# Mutating a nanobody against a Sphingobacteriaceae response regulatory domain

The target was a response regulatory domain-containing protein from Sphingobacteriaceae.

Target sequence: MQKISILAVGTNEKIMATILRLINQNPQWQGDIALSSETARALLLSANYNLILLGSGSDESKIRLILKDLGQNIPVVLHYGGGSGLLLCEINEALKPSSI

Starting nanobody, numbered sequentially along the chain: QVQLVESGGGLVQAGGSLRLSCAVSGRTFVIDATGWFRQAPGKEREFVATISVSDGSTLYADSVKGRFTISRDTAKNMVFLQMNSLKIEDTALYYCAVKLLGSSSSGTDPDGYFYWGQGTQVTVSS

Co-folded model of the target and the binder:
């Protein structure tokens, strides 16, 4: 059974490391981290993702332009704060079929 | 995702040499630097050496300068740590780890490394 692939984008390395750890602790999920929009673009070209998570320091408008340029319709979740429980709820909500 | 596998650890007498290897696989284009860290029982993980992907520059902990050499083989996606003149205090579990493109953290800060191997044990006997 293939894991749900989540690309997390942000510039705060400590927060992004915590996000990666939380994603990878879920046996149904796997995460990749991009610390810039340029790296995010390269990853989107190289792999298929089910969800993009935008954290501290990310450029939402640039990420959405990249998705448009690539013709990809991937849900985008904004995580601007809160604890790990909020993060997990935000991810689960975005992955529900009715939210697509 | 990036995967790291260390090898080459073992038991060696003080004054001897070992060469550690780190096989790097997965989406390696996201890597900015590969580093070696070590952790002895009861101690915090400490920086050993790092090598930058962009220019090949290296940085060493003071405790290993002149004895250890970090190098890479980009064609094989391998990073090596040559350890010479080993001392008892070099006994530790050695990890390789990678920093990602866009990182602004110090190459010596383990919190700036996102993917880690399982570690290979180095034991130096008297």

All structures and binding effects here were computed, not measured, and may be mistaken.

## CDR3 and position 29 of CDR1

The first mutant changed the nanobody's aspartate 111 to alanine, at a CDR3 position with no stable contact to the target. It was predicted to bind about as well as the starting design. Alanine made no lasting contact either, so the charge seemed to matter little at this stage, and the mutation was not kept.

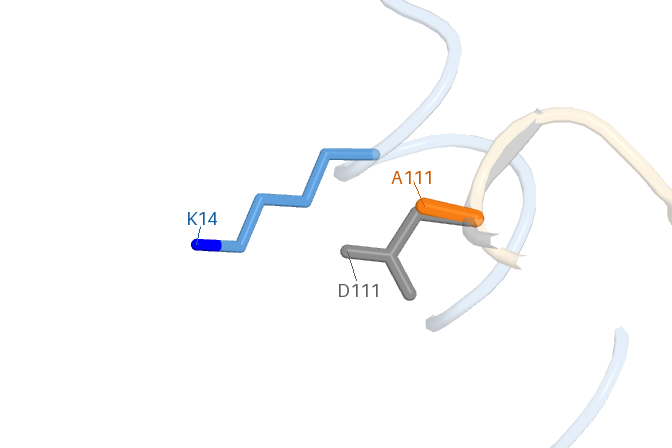
Aspartate 111 to alanine near target Lys14, with the old side chain in gray, the new one in orange and target residues in blue. In every panel, a dashed line is a polar contact in that particular model; the text goes by what most predictions agree on, which may be fewer bonds.

In CDR1, phenylalanine 29 to tryptophan enlarged a ring that rested on Ala42, Leu43 and Ser46 of a target helix. Predicted binding hardly moved. Trp29 still covered Ala42 and Leu43 but no longer Ser46, so the larger ring apparently found nothing more to bury, and Phe29 stayed.

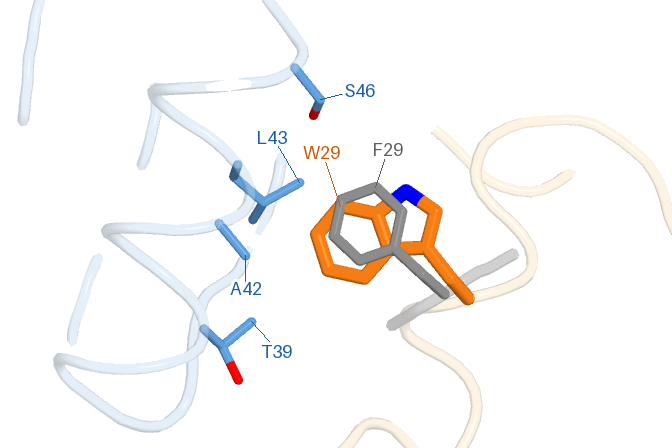
Phenylalanine 29 to tryptophan beside target Thr39, Ala42, Leu43 and Ser46.

Glycine 102 to phenylalanine added a ring where CDR3 had only grazed the target's Glu13 and Leu35. The prediction was again about level with the start. Phe102 lay against target Ser36 and Glu38, polar residues that probably offered little reward for a hydrophobic ring, and it was not carried forward.

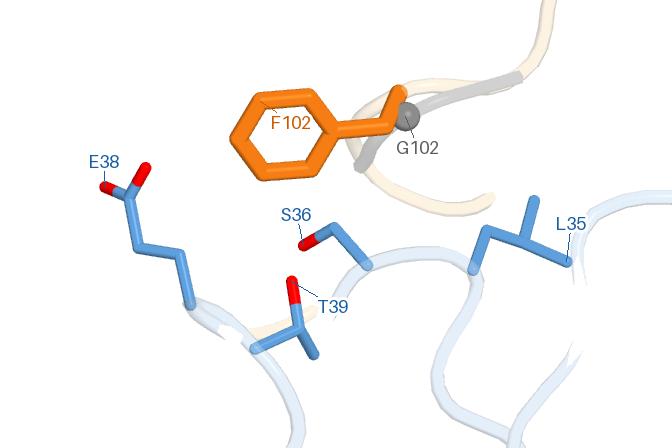
Glycine 102 to phenylalanine with target Leu35, Ser36, Glu38 and Thr39.

A double mutant combined phenylalanine 29 to lysine, at the target helix, with leucine 100 to phenylalanine, where CDR3 met target Ile33. It was predicted to bind worse and could not be placed reliably on the target. A charge beside Leu43 or crowding at Ile33 could have been responsible, but this mutant did not separate them.

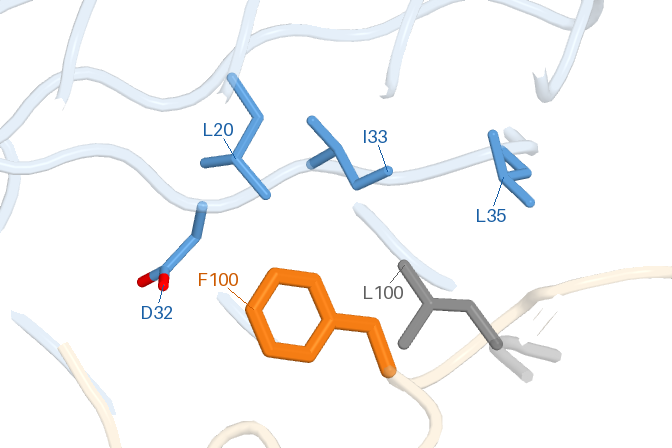
Leucine 100 to phenylalanine among target Leu20, Asp32, Ile33 and Leu35.

## CDR3 around target Glu13 and Ala17

Phenylalanine 114 to tryptophan altered a CDR3 ring that spanned the target's Glu13, Met16, Ala17, Leu20, Ile33 and Leu35. This mutant was predicted to bind worse than the start. No dependable binding pose emerged, though a plausible reading is that the indole was too large for this mostly hydrophobic patch between helix and strand.

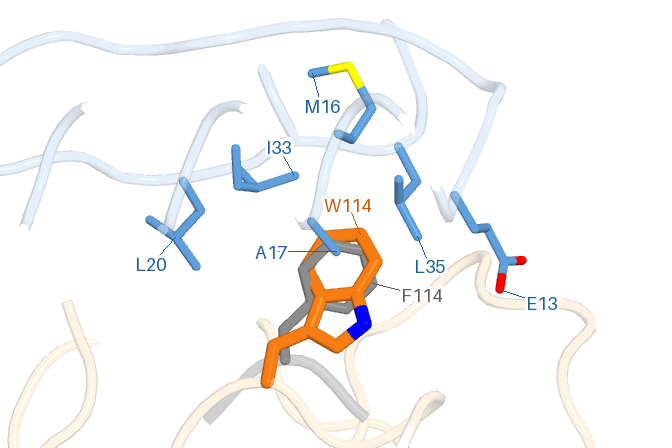
Phenylalanine 114 to tryptophan with target Glu13, Met16, Ala17, Leu20, Ile33 and Leu35.

Next came serine 104 to aspartate, at a residue whose backbone hydrogen-bonded to target Glu13. Predicted binding was essentially unchanged, and serine was retained. Asp104 made the same bond, which suggests that a main-chain contact could tolerate a different side chain, even an acidic one near a glutamate.

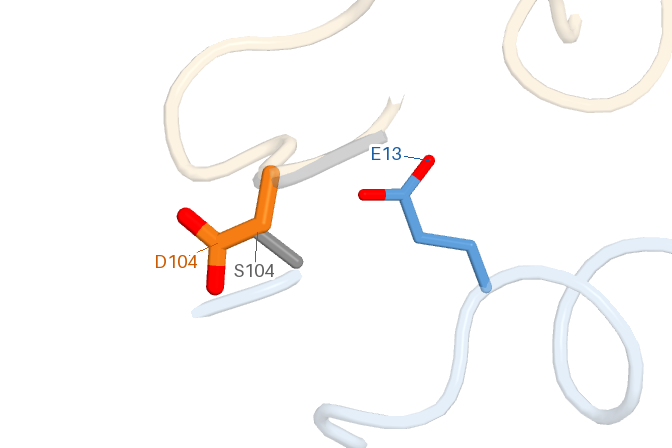
Serine 104 to aspartate next to target Glu13.

Aspartate 111 to asparagine was then paired with phenylalanine 114 to tryptophan, changing both a residue with no steady partner and the ring over target Ala17 and Ile33. The pair was predicted to bind worse, and its placement was uncertain. Tryptophan alone had done much the same, making it the likelier cause.

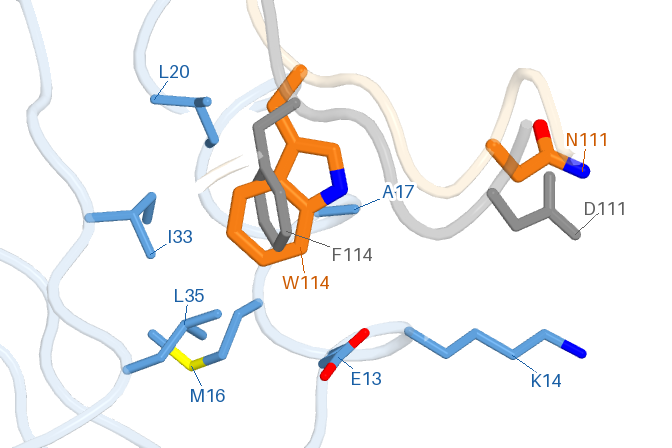
Aspartate 111 to asparagine and phenylalanine 114 to tryptophan, with target residues including Glu13, Lys14, Ala17 and Ile33.

## CDR1 and CDR3 along the target strand

Two CDR1 mutations came together in arginine 27 to threonine and phenylalanine 29 to asparagine. Arg27 had formed a salt bridge with target Asp32, while Phe29 lay on Ala42, Leu43 and Ser46. The mutant was predicted to bind about as well as the start and was not adopted.

Thr27 hydrogen-bonded to target Asp32 and leaned on it and Leu43. Asn29 hydrogen-bonded to Ser46 and the backbone of Ala42, and the nanobody's Val30 gained contact with target Thr39. These interactions may have roughly repaid the loss of the salt bridge and the ring.

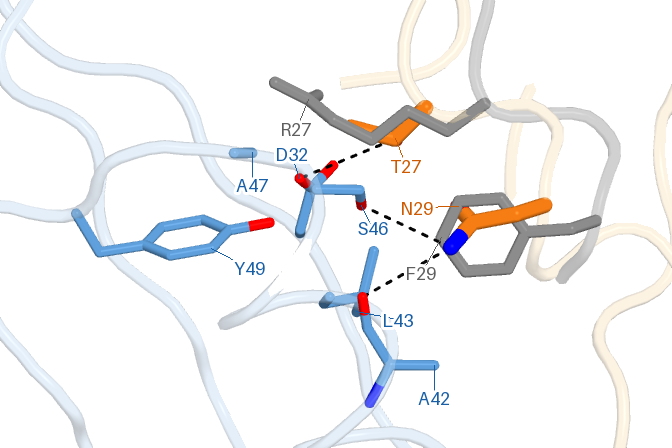
Arginine 27 to threonine and phenylalanine 29 to asparagine, with target residues including Asp32, Ala42, Leu43 and Ser46.

Arginine 27 to tyrosine with phenylalanine 114 to valine replaced both the partner of target Asp32 and the broad ring in CDR3. This combination was predicted to bind better and became the best design so far.

Tyr27 lay across the target's Asp32, Leu43, Ser46 and Ala47, while Val114 touched just Ala17 and Ile33. Elsewhere in CDR3, Leu100 gained packing against target Leu35, Ser103 against Glu13, and Asp111 against Lys14. The tyrosine may have added useful buried surface, and the smaller valine may have let the loop settle closer, but this comparison could not divide the credit.

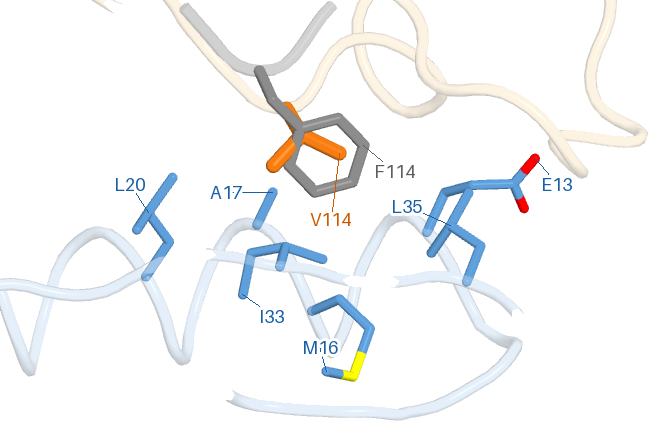
Phenylalanine 114 to valine with target Glu13, Met16, Ala17, Leu20, Ile33 and Leu35.

With Tyr27 and Val114 in place, leucine 101 to isoleucine reshaped a side chain that only brushed target Leu35 and Thr39. It made no appreciable difference to predicted binding. Ile101 stayed just as peripheral, which probably explains why moving the branch point mattered so little, and leucine was kept.

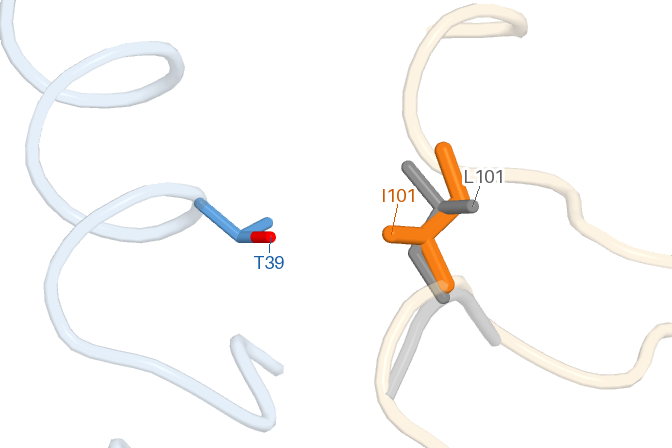
Leucine 101 to isoleucine near target Thr39.

Another mutant joined serine 103 to proline with tyrosine 115 to glycine. Ser103 had touched and hydrogen-bonded to target Glu13, and Tyr115 had rested on Leu20 while bonding to the backbone of Ile33. The result was predicted to bind far worse than the best design so far, with no convincing pose. Losing the tyrosine could have removed an anchor, and proline could have distorted the loop, but neither was tested alone.

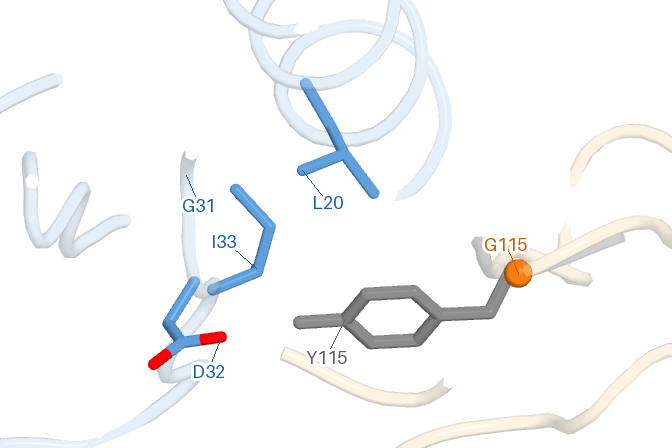
Tyrosine 115 to glycine, overlaid on the earlier design's pose, with target Leu20, Gly31, Asp32 and Ile33.

Phenylalanine 29 to valine and valine 114 to leucine shrank the residue on target Ala42, Leu43 and Ser46 while lengthening the one on Ala17 and Ile33. Binding was predicted to be worse. The modelled complex was too uncertain to read contacts from, so poorer coverage of the helix and extra bulk at position 114 both remained possible causes.

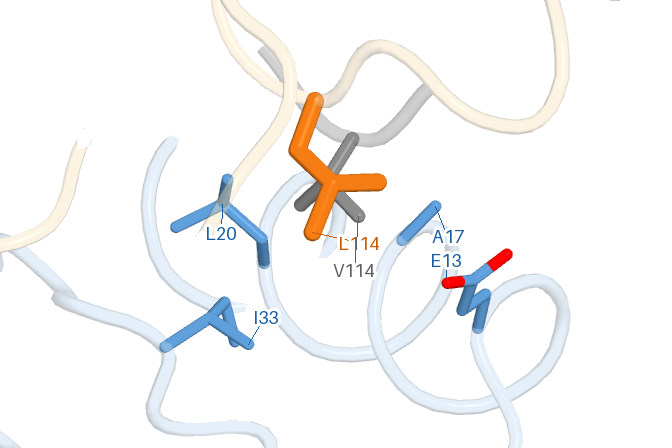
Valine 114 to leucine with target Glu13, Ala17, Leu20 and Ile33.

## The CDR3 backbone beside target Glu13

Glycine 112 to arginine put a long, positive side chain at a position that had made only glancing contact with target Glu13. The mutant was predicted to bind far worse. It had no reliable pose to show whether the opposite charges ever met. The loop may have needed glycine's small size or backbone freedom, or nearby target Lys14 may have repelled the arginine.

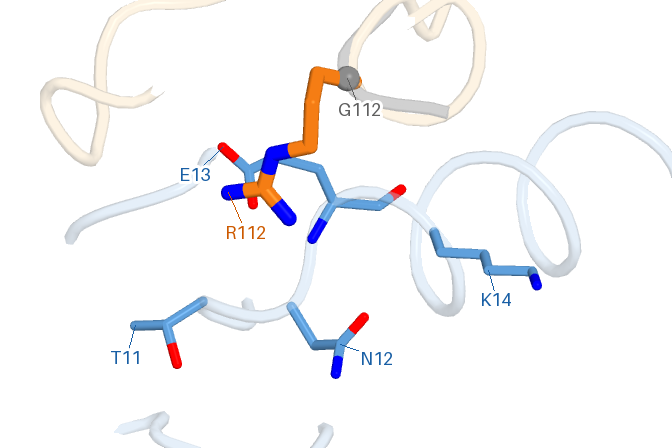
Glycine 112 to arginine, overlaid on the earlier design's pose, with target Thr11, Asn12, Glu13 and Lys14.

Serine 103 to glycine removed a side chain from a residue that sat against target Glu13 and hydrogen-bonded to it. This mutant was predicted to bind far better, and Gly103 joined Tyr27 and Val114 in the best design so far.

The glycine itself only skimmed target Glu13 and Leu35, but the nanobody's Lys99 now formed a salt bridge with Glu13. Removing the serine probably supplied the room or flexibility for that pairing, exchanging a neutral hydrogen bond for a charged interaction.

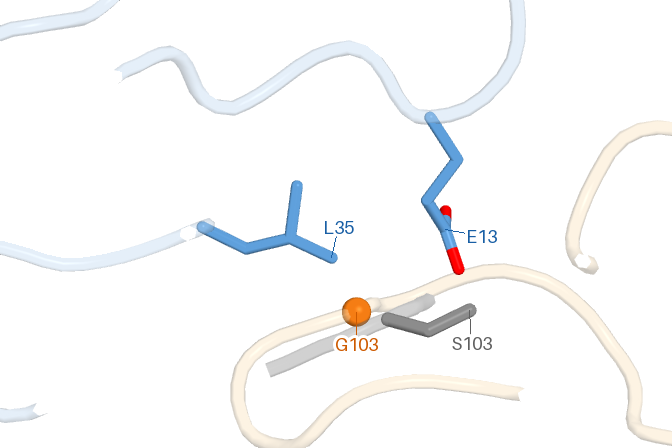
Serine 103 to glycine with target Glu13 and Leu35.

## The hydrophobic patch around target Ile33

Valine 114 to phenylalanine restored the original ring where valine had been touching target Ala17 and Ile33. Compared with the best design so far, it was predicted to bind far worse. Phe114 regained its wide footprint, including target Met16, Leu20 and Leu35, yet a salt bridge that the nanobody's Asp111 had by then formed with target Lys14 was lost. This single mutation isolated the advantage of valine in this background and suggested that bulk here came at the expense of the surrounding loop.

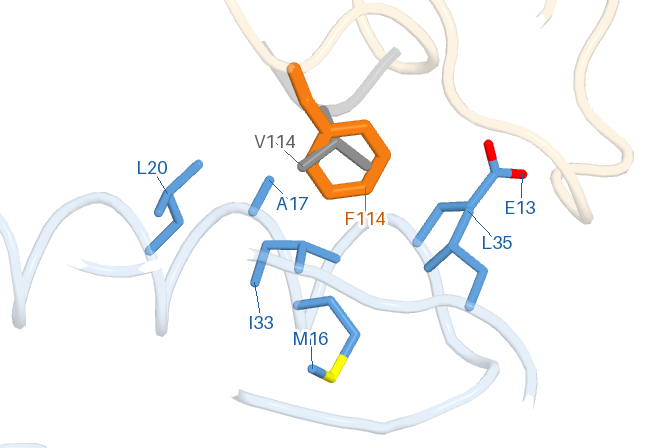
Valine 114 to phenylalanine with target Glu13, Met16, Ala17, Leu20, Ile33 and Leu35.

Leucine 100 to phenylalanine, now on its own, changed the residue lying on target Ile33 and Leu35. The prediction was for far worse binding, and no trustworthy pose was found. A rigid ring probably fitted poorly in the space leucine occupied, consistent with the earlier double mutant that contained it.

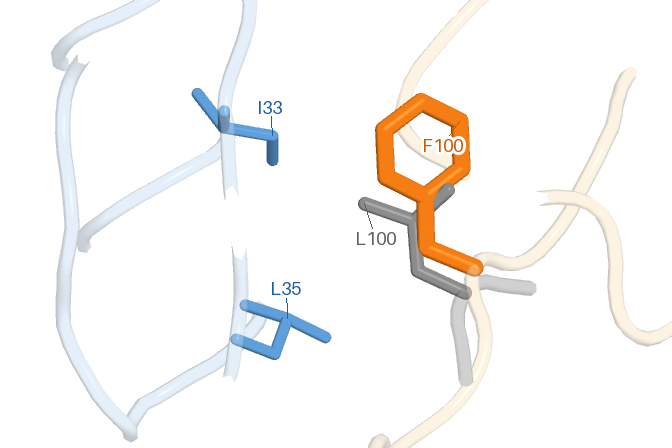
Leucine 100 to phenylalanine beside target Ile33 and Leu35.

Phenylalanine 29 to serine was combined with valine 114 to phenylalanine, altering the contacts with the target helix around Leu43 and with Ala17 and Ile33. This mutant was also predicted to bind far worse. Ser29 had no stable partner, and although Phe114 spread across its patch, Leu100 lost target Leu35. A new hydrogen bond from Tyr115 to target Asp32 evidently did not compensate. Since Phe114 alone had caused a large drop, the cost of Ser29 was unclear.

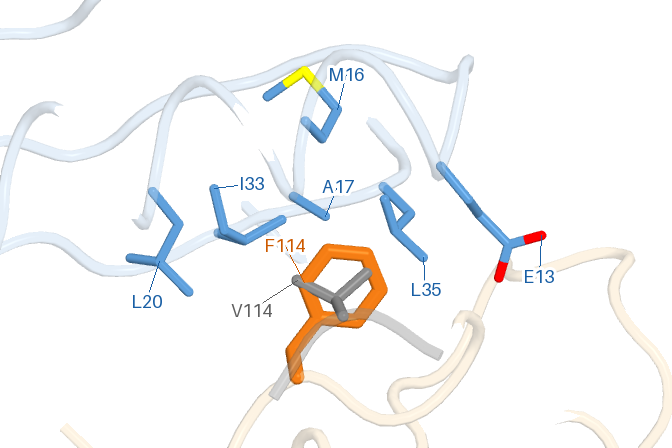
Valine 114 to phenylalanine in the double mutant, with target Glu13, Met16, Ala17, Leu20, Ile33 and Leu35.

Valine 114 to tyrosine placed a hydroxyl-bearing ring at the contact with target Ala17 and Ile33. It was predicted to bind far worse than the best design so far. Tyr114 covered the same residues as phenylalanine and hydrogen-bonded to the backbone of target Glu13, while Tyr115 gained a bond to Asp32.

However, the nanobody lost Gln1's backbone hydrogen bond to Asp32, Lys99's salt bridge with Glu13 and Leu100's contact with Leu35. Once more, a large residue at position 114 seemed to gain local contacts while disturbing others.

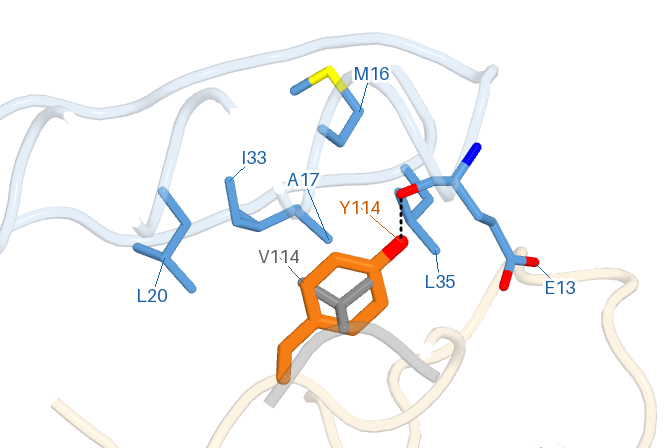
Valine 114 to tyrosine with target Glu13, Met16, Ala17, Leu20, Ile33 and Leu35.

## The interface as a whole

The best design overall carried arginine 27 to tyrosine, serine 103 to glycine and phenylalanine 114 to valine. It was predicted to bind far better than the start, with moderate confidence in the modelled interface.

Final sequence: QVQLVESGGGLVQAGGSLRLSCAVSGYTFVIDATGWFRQAPGKEREFVATISVSDGSTLYADSVKGRFTISRDTAKNMVFLQMNSLKIEDTALYYCAVKLLGGSSSGTDPDGYVYWGQGTQVTVSS

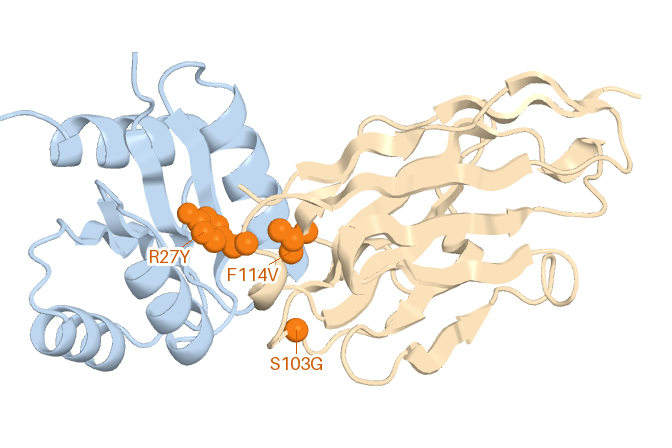
The final complex, with the target in pale blue, the nanobody in pale orange and the side chains that differ from the start as orange spheres.

On the target's hydrophobic patch, the predictions favored aliphatic side chains of modest size: Val114 against Ala17 and Ile33, and Leu100 against Ile33 and Leu35. Beside them, Tyr115 covered target Leu20 and bonded to the Ile33 backbone. At the charged edge, the favored design paired Lys99 with target Glu13 and Asp111 with Lys14, with Ser104 and Ser105 also hydrogen-bonding to Glu13 and glycines at positions 103 and 112.

In CDR1, Tyr27, Phe29 and Val30 covered the target helix around Leu43, although a hydrogen-bonding pair at positions 27 and 29 had matched the starting residues. The framework's Gln1 added a backbone bond to target Asp32.

The predictions argued against aromatic rings at positions 100 and 114, arginine at 112, and proline at 103 combined with loss of Tyr115. Above all, they favored side chains small enough for the whole of CDR3 to engage the target, even when a larger one would have touched more of it.